# Mutating a nanobody against a sentrin-specific protease

The starting design is a nanobody that sits against its target mainly through its CDR3 loop. The target is sentrin-specific protease 2-like from Chroicocephalus ridibundus, possibly a single domain of it. Every structure and binding outcome here is computed, and none is measured.

Target sequence: MVQVINFYMGLVTERSKREGYPSVHAFSSFFYEKLTSGGYKAVGRWTRRVDLFQRDIILVPINLRLHWTLAVIDTRKKTIKYYDSLGQGGDKICETLLKYLQEESCEKRHVKLNVSEWTVHS

Starting nanobody: QVQLQESGGGLVQAGDSLRLSCAASGRTLSNYTMGWFRQAPGKEREFVAASRGGTRYADSVKGRFTISRNNAKNTVYLQMNSLKPEDTAVYYCVASALDLDLIVLLEPLFQYWGQGTQVTVSS

Here is the predicted structure of the unmutated complex.
């Protein structure tokens, strides 16, 4: 499952390079687990070579053991949407990711993220 | 559980028109992106058209194909005009909670697929 998810994120990344597609940064299936276990500090170096906020779409796959879900961050619309094929809510996941974006903006761009402009759909 | 059933395929001549229908059952799909993919023999499945508020078309079908939907009937349509032999394929209806611009990017994820309907365009 993990290898299939990571392979698919690679395919999506290559597809996004085609004309007419939004630009994408896709995290590996390990990112969210590392973020939750070690906070921003554990994942801050994962984006040292990319300006995350210049990408249109950020994909965060989340492995829930026997199925996986996806959080989609749209930097253009300033939304975080959580998709679960089993229909479970993702309020805590979206909160964690919004906090991550606040820390990433501060650490990498030296700008305070305006949280009031962001909407969450879980 | 969502089930999608395509209809309206067949054998036609180049230049002809066909209208495909896809009826959805199991739940109301008014908030879903609905669309069409196709797969020709020996080729990978490719995007054709999708609708959610707005519409999006593959470059190869723009100006010839029109997607429309009737939310009251839970049905999406693909009007295919000026058909060419290269349009020959199995056409699959798709429904997804993904936004319109993401459906082509994330095509195998979180989507429902119909069984497909064959369209054959002869010279």
């Amino acid at each position: 499952m993990v290898q299939v998810i990571n392979f698919y994120m690679g395919l999506v990344t290559e597809r996004s390079k085609r004309e007419g597609y939004p630009s994408v940064h896709a995290f590996s299936s390990f990112f969210y687990e590392k973020l939750t276990s070690g906070g921003y500090k554990a994942v801050g170096r994962w984006t040292r070579r990319v300006d995350l906020f210049q990408r249109d779409i950020i994909l965060v796959p989340i492995n829930l053991r026997l199925h996986w879900t996806l959080a989609v961050i749209d930097t253009r619309k300033k939304t975080i949407k959580y998709y679960d094929s089993l229909g479970q809510g993702g309020d805590k996941i979206c909160e964690t990711l919004l906090k991550y974006l606040q820390e990433e903006s501060c650490e990498k761009r030296h700008v305070k993220l305006n949280v009031s402009e962001w909407t969450v759909h879980s | 559980q969502v089930q999608l059933q395509e209809s309206g395929g067949g054998l036609v001549q180049a230049g002809d028109s066909l209208r495909l229908s896809c009826a959805a059952s199991g739940r109301t799909l008014s908030n879903y992106t609905m669309g069409w993919f196709r797969q020709a023999p020996g080729k990978e499945r490719e995007f054709v058209a999708a609708s959610r508020g707005g519409t999006r078309y593959a470059d190869s079908v723009k100006g010839r194909f029109t997607i429309s939907r009737n939310n009251a009937k839970n049905t999406v349509y693909l009007q295919m005009n000026s058909l060419k032999p290269e349009d020959t394929a199995v056409y699959y209806c798709v429904a997804s909670a993904l936004d319109l611009d993401l459906i082509v990017l994330l095509e195998p994820l979180f989507q429902y697929w119909g069984q497909g309907t064959q369209v054959t365009v002869s010279s």

Numbering is sequential along each chain, not by an antibody scheme. The nanobody's Leu102, Leu105 and Leu106 cover a largely hydrophobic patch, while its Asp99 and Asp101 pair with target Lys81 and Arg76. Residues not marked as the target's belong to the nanobody. Each variant is built from and compared with the reference, the best design so far.

## L98P, V104N, L105Y and L106N

Problem: Is this variant predicted to outperform the starting design?

Solution: No, it underperforms badly. The original residues touch target Tyr83, Tyr21, Val12 and Leu59, among others, and the variant has no reliable pose. No single mutation can be blamed.

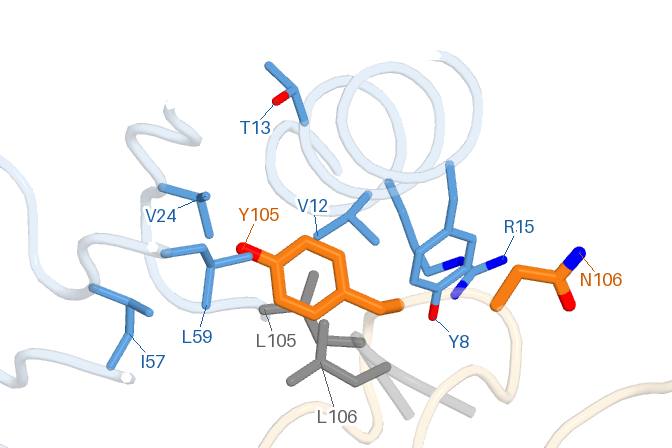
L105Y and L106N overlaid near target Tyr8, Val12 and Leu59, with old side chains gray, new ones orange and target residues blue. These views use one predicted model apiece and draw its polar contacts as dashes; the text counts only contacts that most of the models share.

## L105F and L106F

Problem: Do these mutations reduce predicted affinity?

Solution: Yes, sharply. Both leucines rest on target Val12, and the phenylalanines yield no convincing placement. Hydrophobicity alone seems insufficient here.

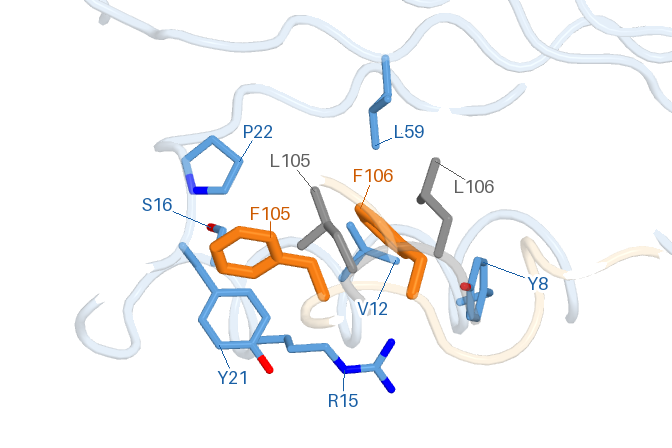
L105F and L106F overlaid near target Val12, Tyr21 and Leu59.

## D99M and F110L

Problem: Do these mutations tighten or loosen the modelled complex?

Solution: Neither appreciably, so the reference stays. Met99 touches target Lys81 without the salt bridge, and Leu110 loses phenylalanine's contacts around target Tyr83. The nanobody shifts, gaining salt bridges to target Arg15 and Arg18 but losing the one to target Arg76. These changes may cancel.

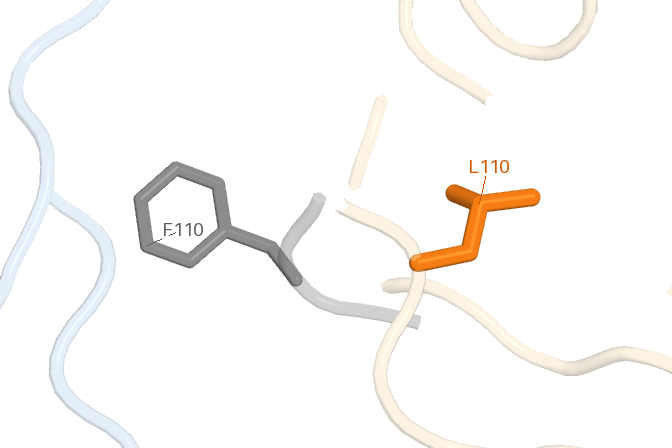
F110L, with the old binder laid onto the new pose.

## D101N

Problem: Up, down or flat: how does D101N affect predicted binding?

Solution: Far down. Asp101 pairs with target Arg76, whereas the asparagine variant finds no dependable pose. The side chains are similar in size, suggesting that charge matters.

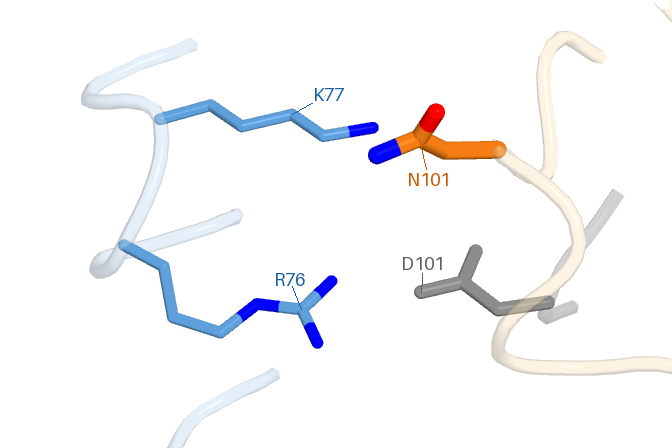
D101N overlaid near target Arg76 and Lys77.

## P108G

Problem: Is the P108G variant expected to outperform the reference?

Solution: No, it falls far short. Pro108 lies against target Tyr8, and with glycine the placement becomes uncertain. Lost packing or added flexibility may be costly in this version of the loop.

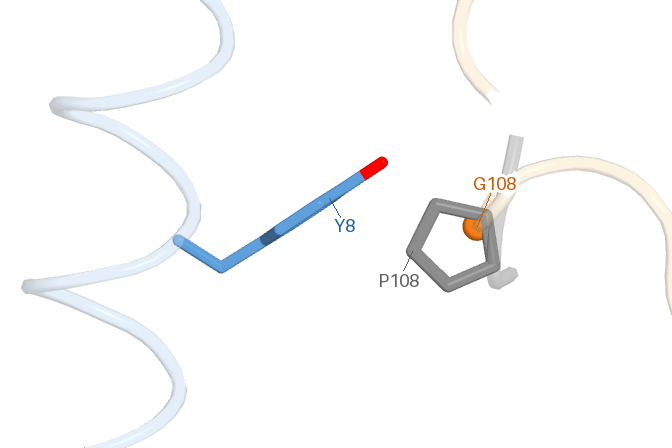
P108G overlaid near target Tyr8.

## D101E and P108G

Problem: Does this pair reduce predicted affinity?

Solution: No, predicted affinity increases, and both mutations carry forward. Gly108 makes no stable contact, but Glu101 keeps the salt bridge to target Arg76 and reaches target Pro22, despite approaching the target's acidic Asp74. Since P108G alone fares badly, D101E makes the difference, perhaps through its longer reach.

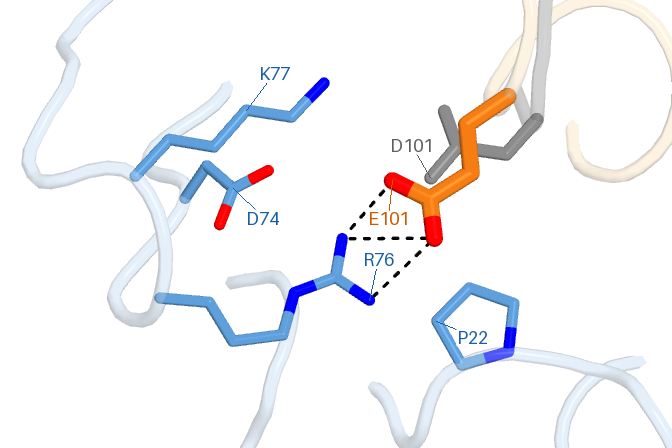
D101E beside target Pro22, Asp74 and Arg76.

## A97Q, V104P, E107D and L109I

Problem: Do these mutations tighten or loosen the modelled complex?

Solution: They tighten it, and all four join the reference. Asp107 keeps a backbone hydrogen bond to target Tyr8, adding a side-chain bond to it and a salt bridge to target Arg15. Ile109 adds contact with target Leu70, though Leu106 loses its bond to target Tyr8. Like their predecessors, Pro104 meets target Tyr21 and Gln97 only grazes target Tyr83. The new contacts plausibly help, but credit cannot be divided.

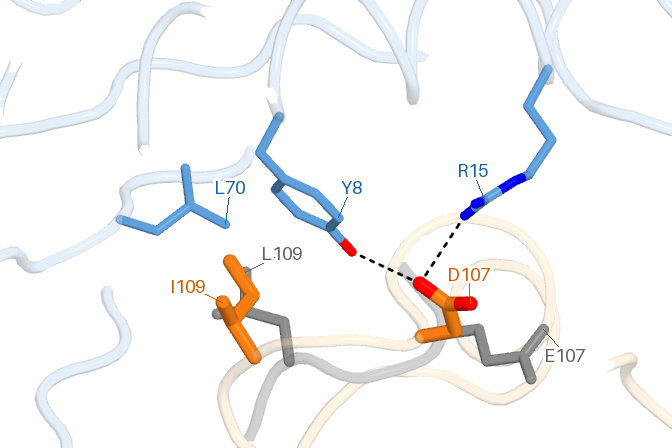
L109I and E107D beside target Tyr8, Arg15 and Leu70.

## L102Q

Problem: Up, down or flat: where does L102Q send predicted binding?

Solution: Steeply down. Leu102 sits against target Ile57, and the glutamine variant has no trustworthy pose. A polar amide probably suits that hydrophobic neighbour poorly.

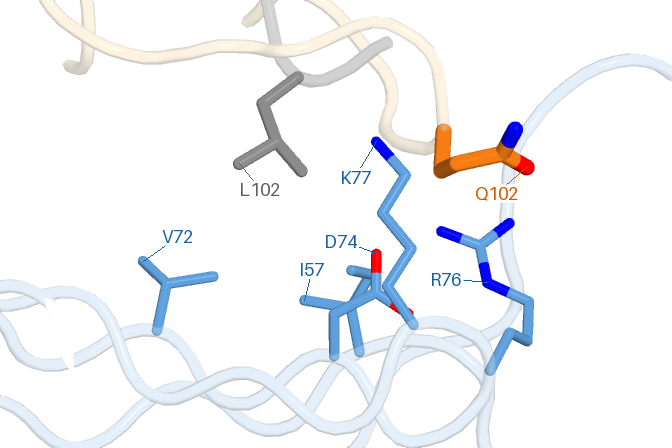
L102Q overlaid near target Ile57, Val72 and Asp74.

## E101I and L102Y

Problem: Is this variant predicted to outperform the reference?

Solution: No, it does far worse and cannot be placed reliably. Isoleucine cannot keep the salt bridge to target Arg76, and tyrosine may crowd target Ile57. Either or both could be responsible.

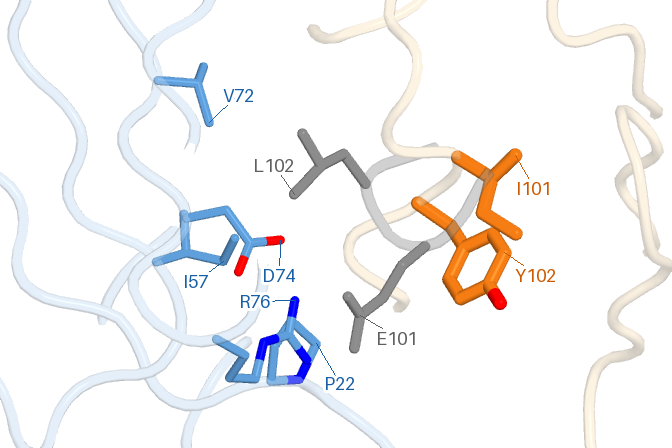
E101I and L102Y overlaid near target Ile57, Asp74 and Arg76.

## F110I

Problem: Does F110I reduce predicted affinity?

Solution: No, predicted affinity rises, and Ile110 enters the reference. Phenylalanine touches target Thr69, Leu70, Tyr83 and Asp84, while isoleucine holds no lasting contact. However, Leu106 gains target Leu70, and Ile109 trades target Tyr8 for target Tyr83. Removing the ring may let these neighbours settle better.

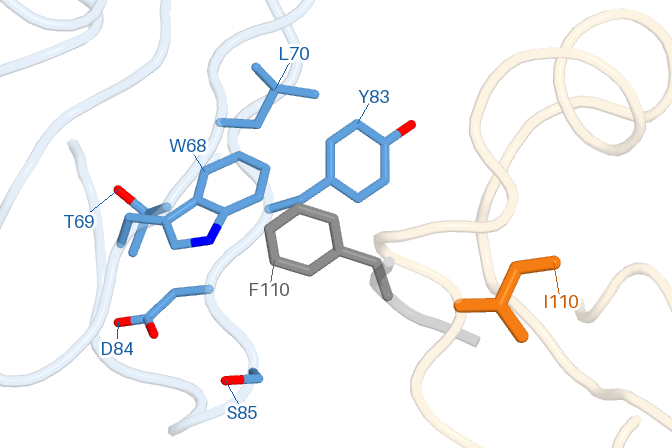
F110I with target Trp68, Leu70 and Tyr83.

## L105G

Problem: Does L105G tighten or loosen the modelled complex?

Solution: It loosens it greatly. Leu105 nestles among target Val12, Arg15, Ser16 and Tyr21. Glycine leaves no side chain to fill that space and no clear pose, suggesting a lost anchor.

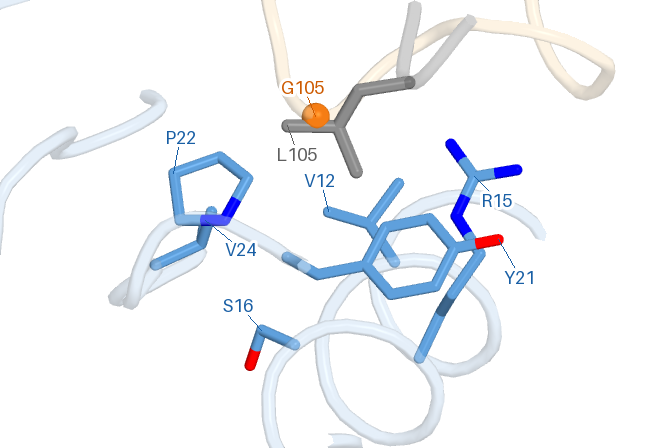
L105G with target Val12, Arg15, Ser16 and Tyr21.

## L105K and I109Y

Problem: Up, down or flat: how does this pair affect predicted binding?

Solution: Far down, with no settled pose. Lysine would bring positive charge near target Arg15, while tyrosine may not fit where Ile109 meets target Trp68, Leu70 and Tyr83. Their effects cannot be separated.

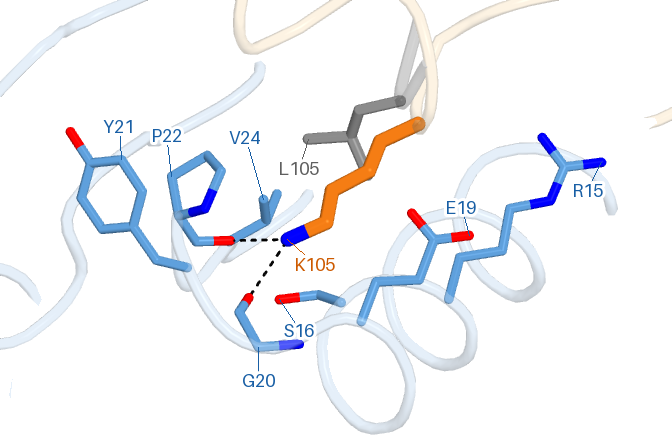
L105K with target Arg15, Glu19 and Tyr21.

## L105F

Problem: Is L105F alone expected to outperform the reference?

Solution: No, it underperforms by a wide margin. Phenylalanine keeps leucine's contacts and adds target Pro22 and Val24, but Glu101 loses target Pro22 and Leu106 loses target Leu70. The ring may gain its contacts at its neighbours' expense.

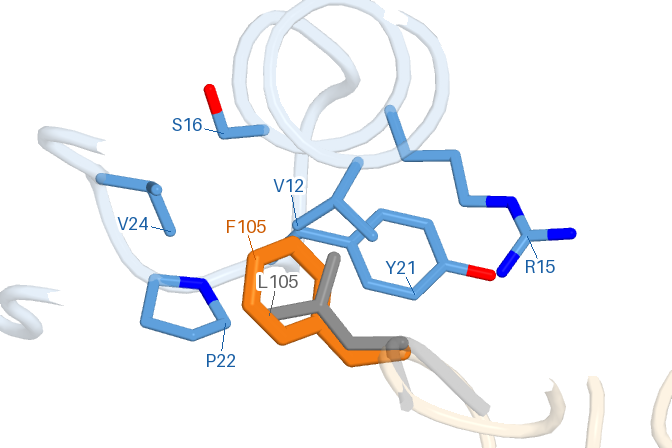
L105F among target Val12, Tyr21, Pro22 and Val24.

## L98Q, P104T, G108H and I109V

Problem: Do these mutations reduce predicted affinity?

Solution: Yes, severely. They alter residues contacting target Tyr83, Tyr21, Tyr8 and Trp68 all at once. Without a credible new pose, the contacts cannot identify the cause.

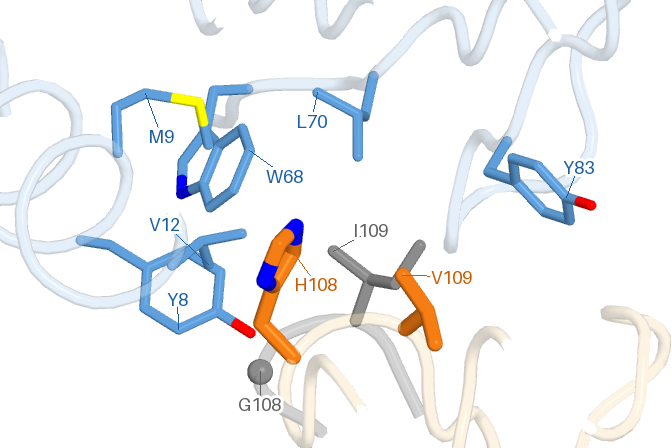
G108H and I109V overlaid near target Tyr8, Trp68 and Tyr83.

## L102W

Problem: Does L102W tighten or loosen the modelled complex?

Solution: It loosens it markedly. Tryptophan retains target Ile57 and reaches target Pro22 and Asp74. Yet Glu101 and Leu106 lose some packing, and Asp107 loses its side-chain bond to target Tyr8. Extra bulk again seems to disturb the loop.

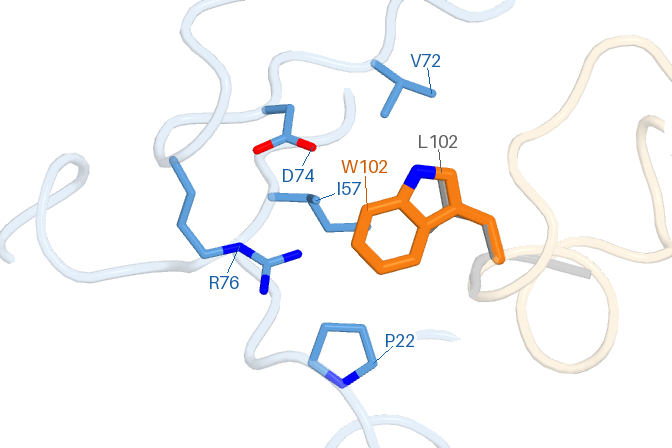
L102W beside target Pro22, Ile57 and Asp74.

## L105D and D107G

Problem: Up, down or flat: where does this pair send predicted binding?

Solution: Sharply down, and the placement is uncertain. Asp105 puts charge in leucine's largely hydrophobic site, while Gly107 removes the side chain that engages target Tyr8 and Arg15. Both may contribute.

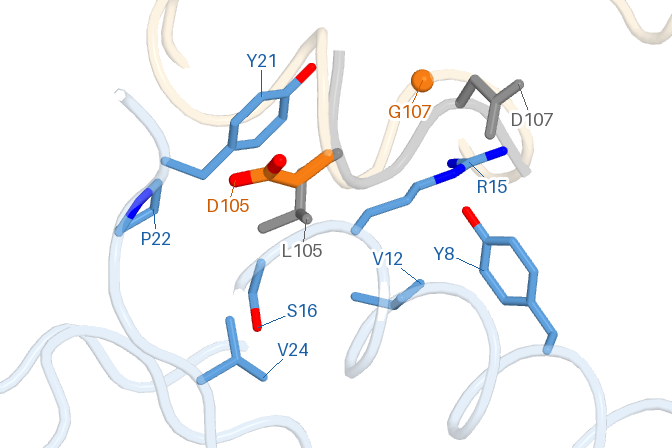
L105D and D107G overlaid near target Tyr8, Val12 and Arg15.

## L98T, D99N, L105D and G108D

Problem: Is this variant predicted to outperform the reference?

Solution: No, it trails far behind and lacks a reliable pose. It replaces leucines touching target Tyr83 and Val12, removes the charge pairing with target Lys77 and Lys81, and adds an acid near target Tyr8. Any of these could hurt.

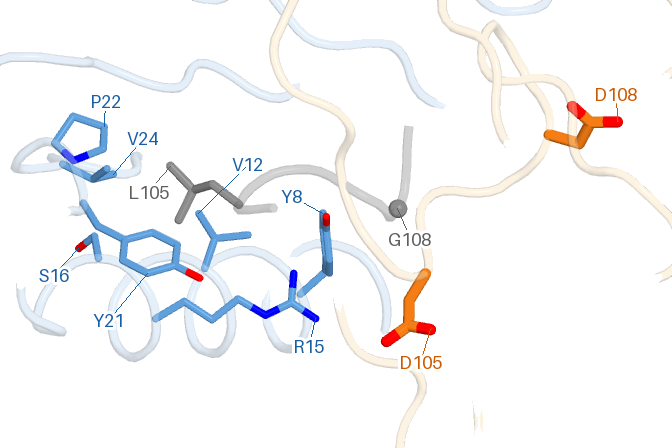
L105D and G108D overlaid near target Tyr8, Val12 and Tyr21.

## What the target wants from a binder

The best design carries A97Q, D101E, V104P, E107D, P108G, L109I and F110I. It is predicted to bind far better than the start, with a confidently modelled interface.

Final nanobody: QVQLQESGGGLVQAGDSLRLSCAASGRTLSNYTMGWFRQAPGKEREFVAASRGGTRYADSVKGRFTISRNNAKNTVYLQMNSLKPEDTAVYYCVASQLDLELIPLLDGIIQYWGQGTQVTVSS

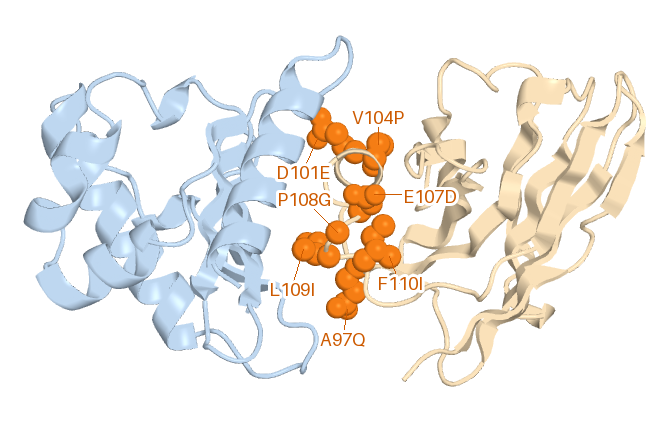
The final complex, with the target pale blue, the binder pale orange and changed side chains as orange spheres.

The predictions favor a core of medium-sized aliphatic side chains: Leu102 on target Ile57, Leu105 between target Val12 and Tyr21, Leu106 on target Val12, Leu59 and Leu70, and Ile109 against target Trp68, Leu70 and Tyr83. The evidence is clearest for Leu102 and Leu105, which are each mutated alone.

Around that core, they favor acids facing basic residues: Glu101 with target Arg76 and, less certainly, Asp107 with target Arg15 and Asp99 with target Lys77 and Lys81. Isoleucine is preferred to phenylalanine at binder position 110, and Gly108 is supported only alongside Glu101.

The predictions disfavor neutralizing binder position 101, making 102 polar, stripping the side chain from 105, or placing large aromatic rings at 102 or 105, even when those rings touch more of the target.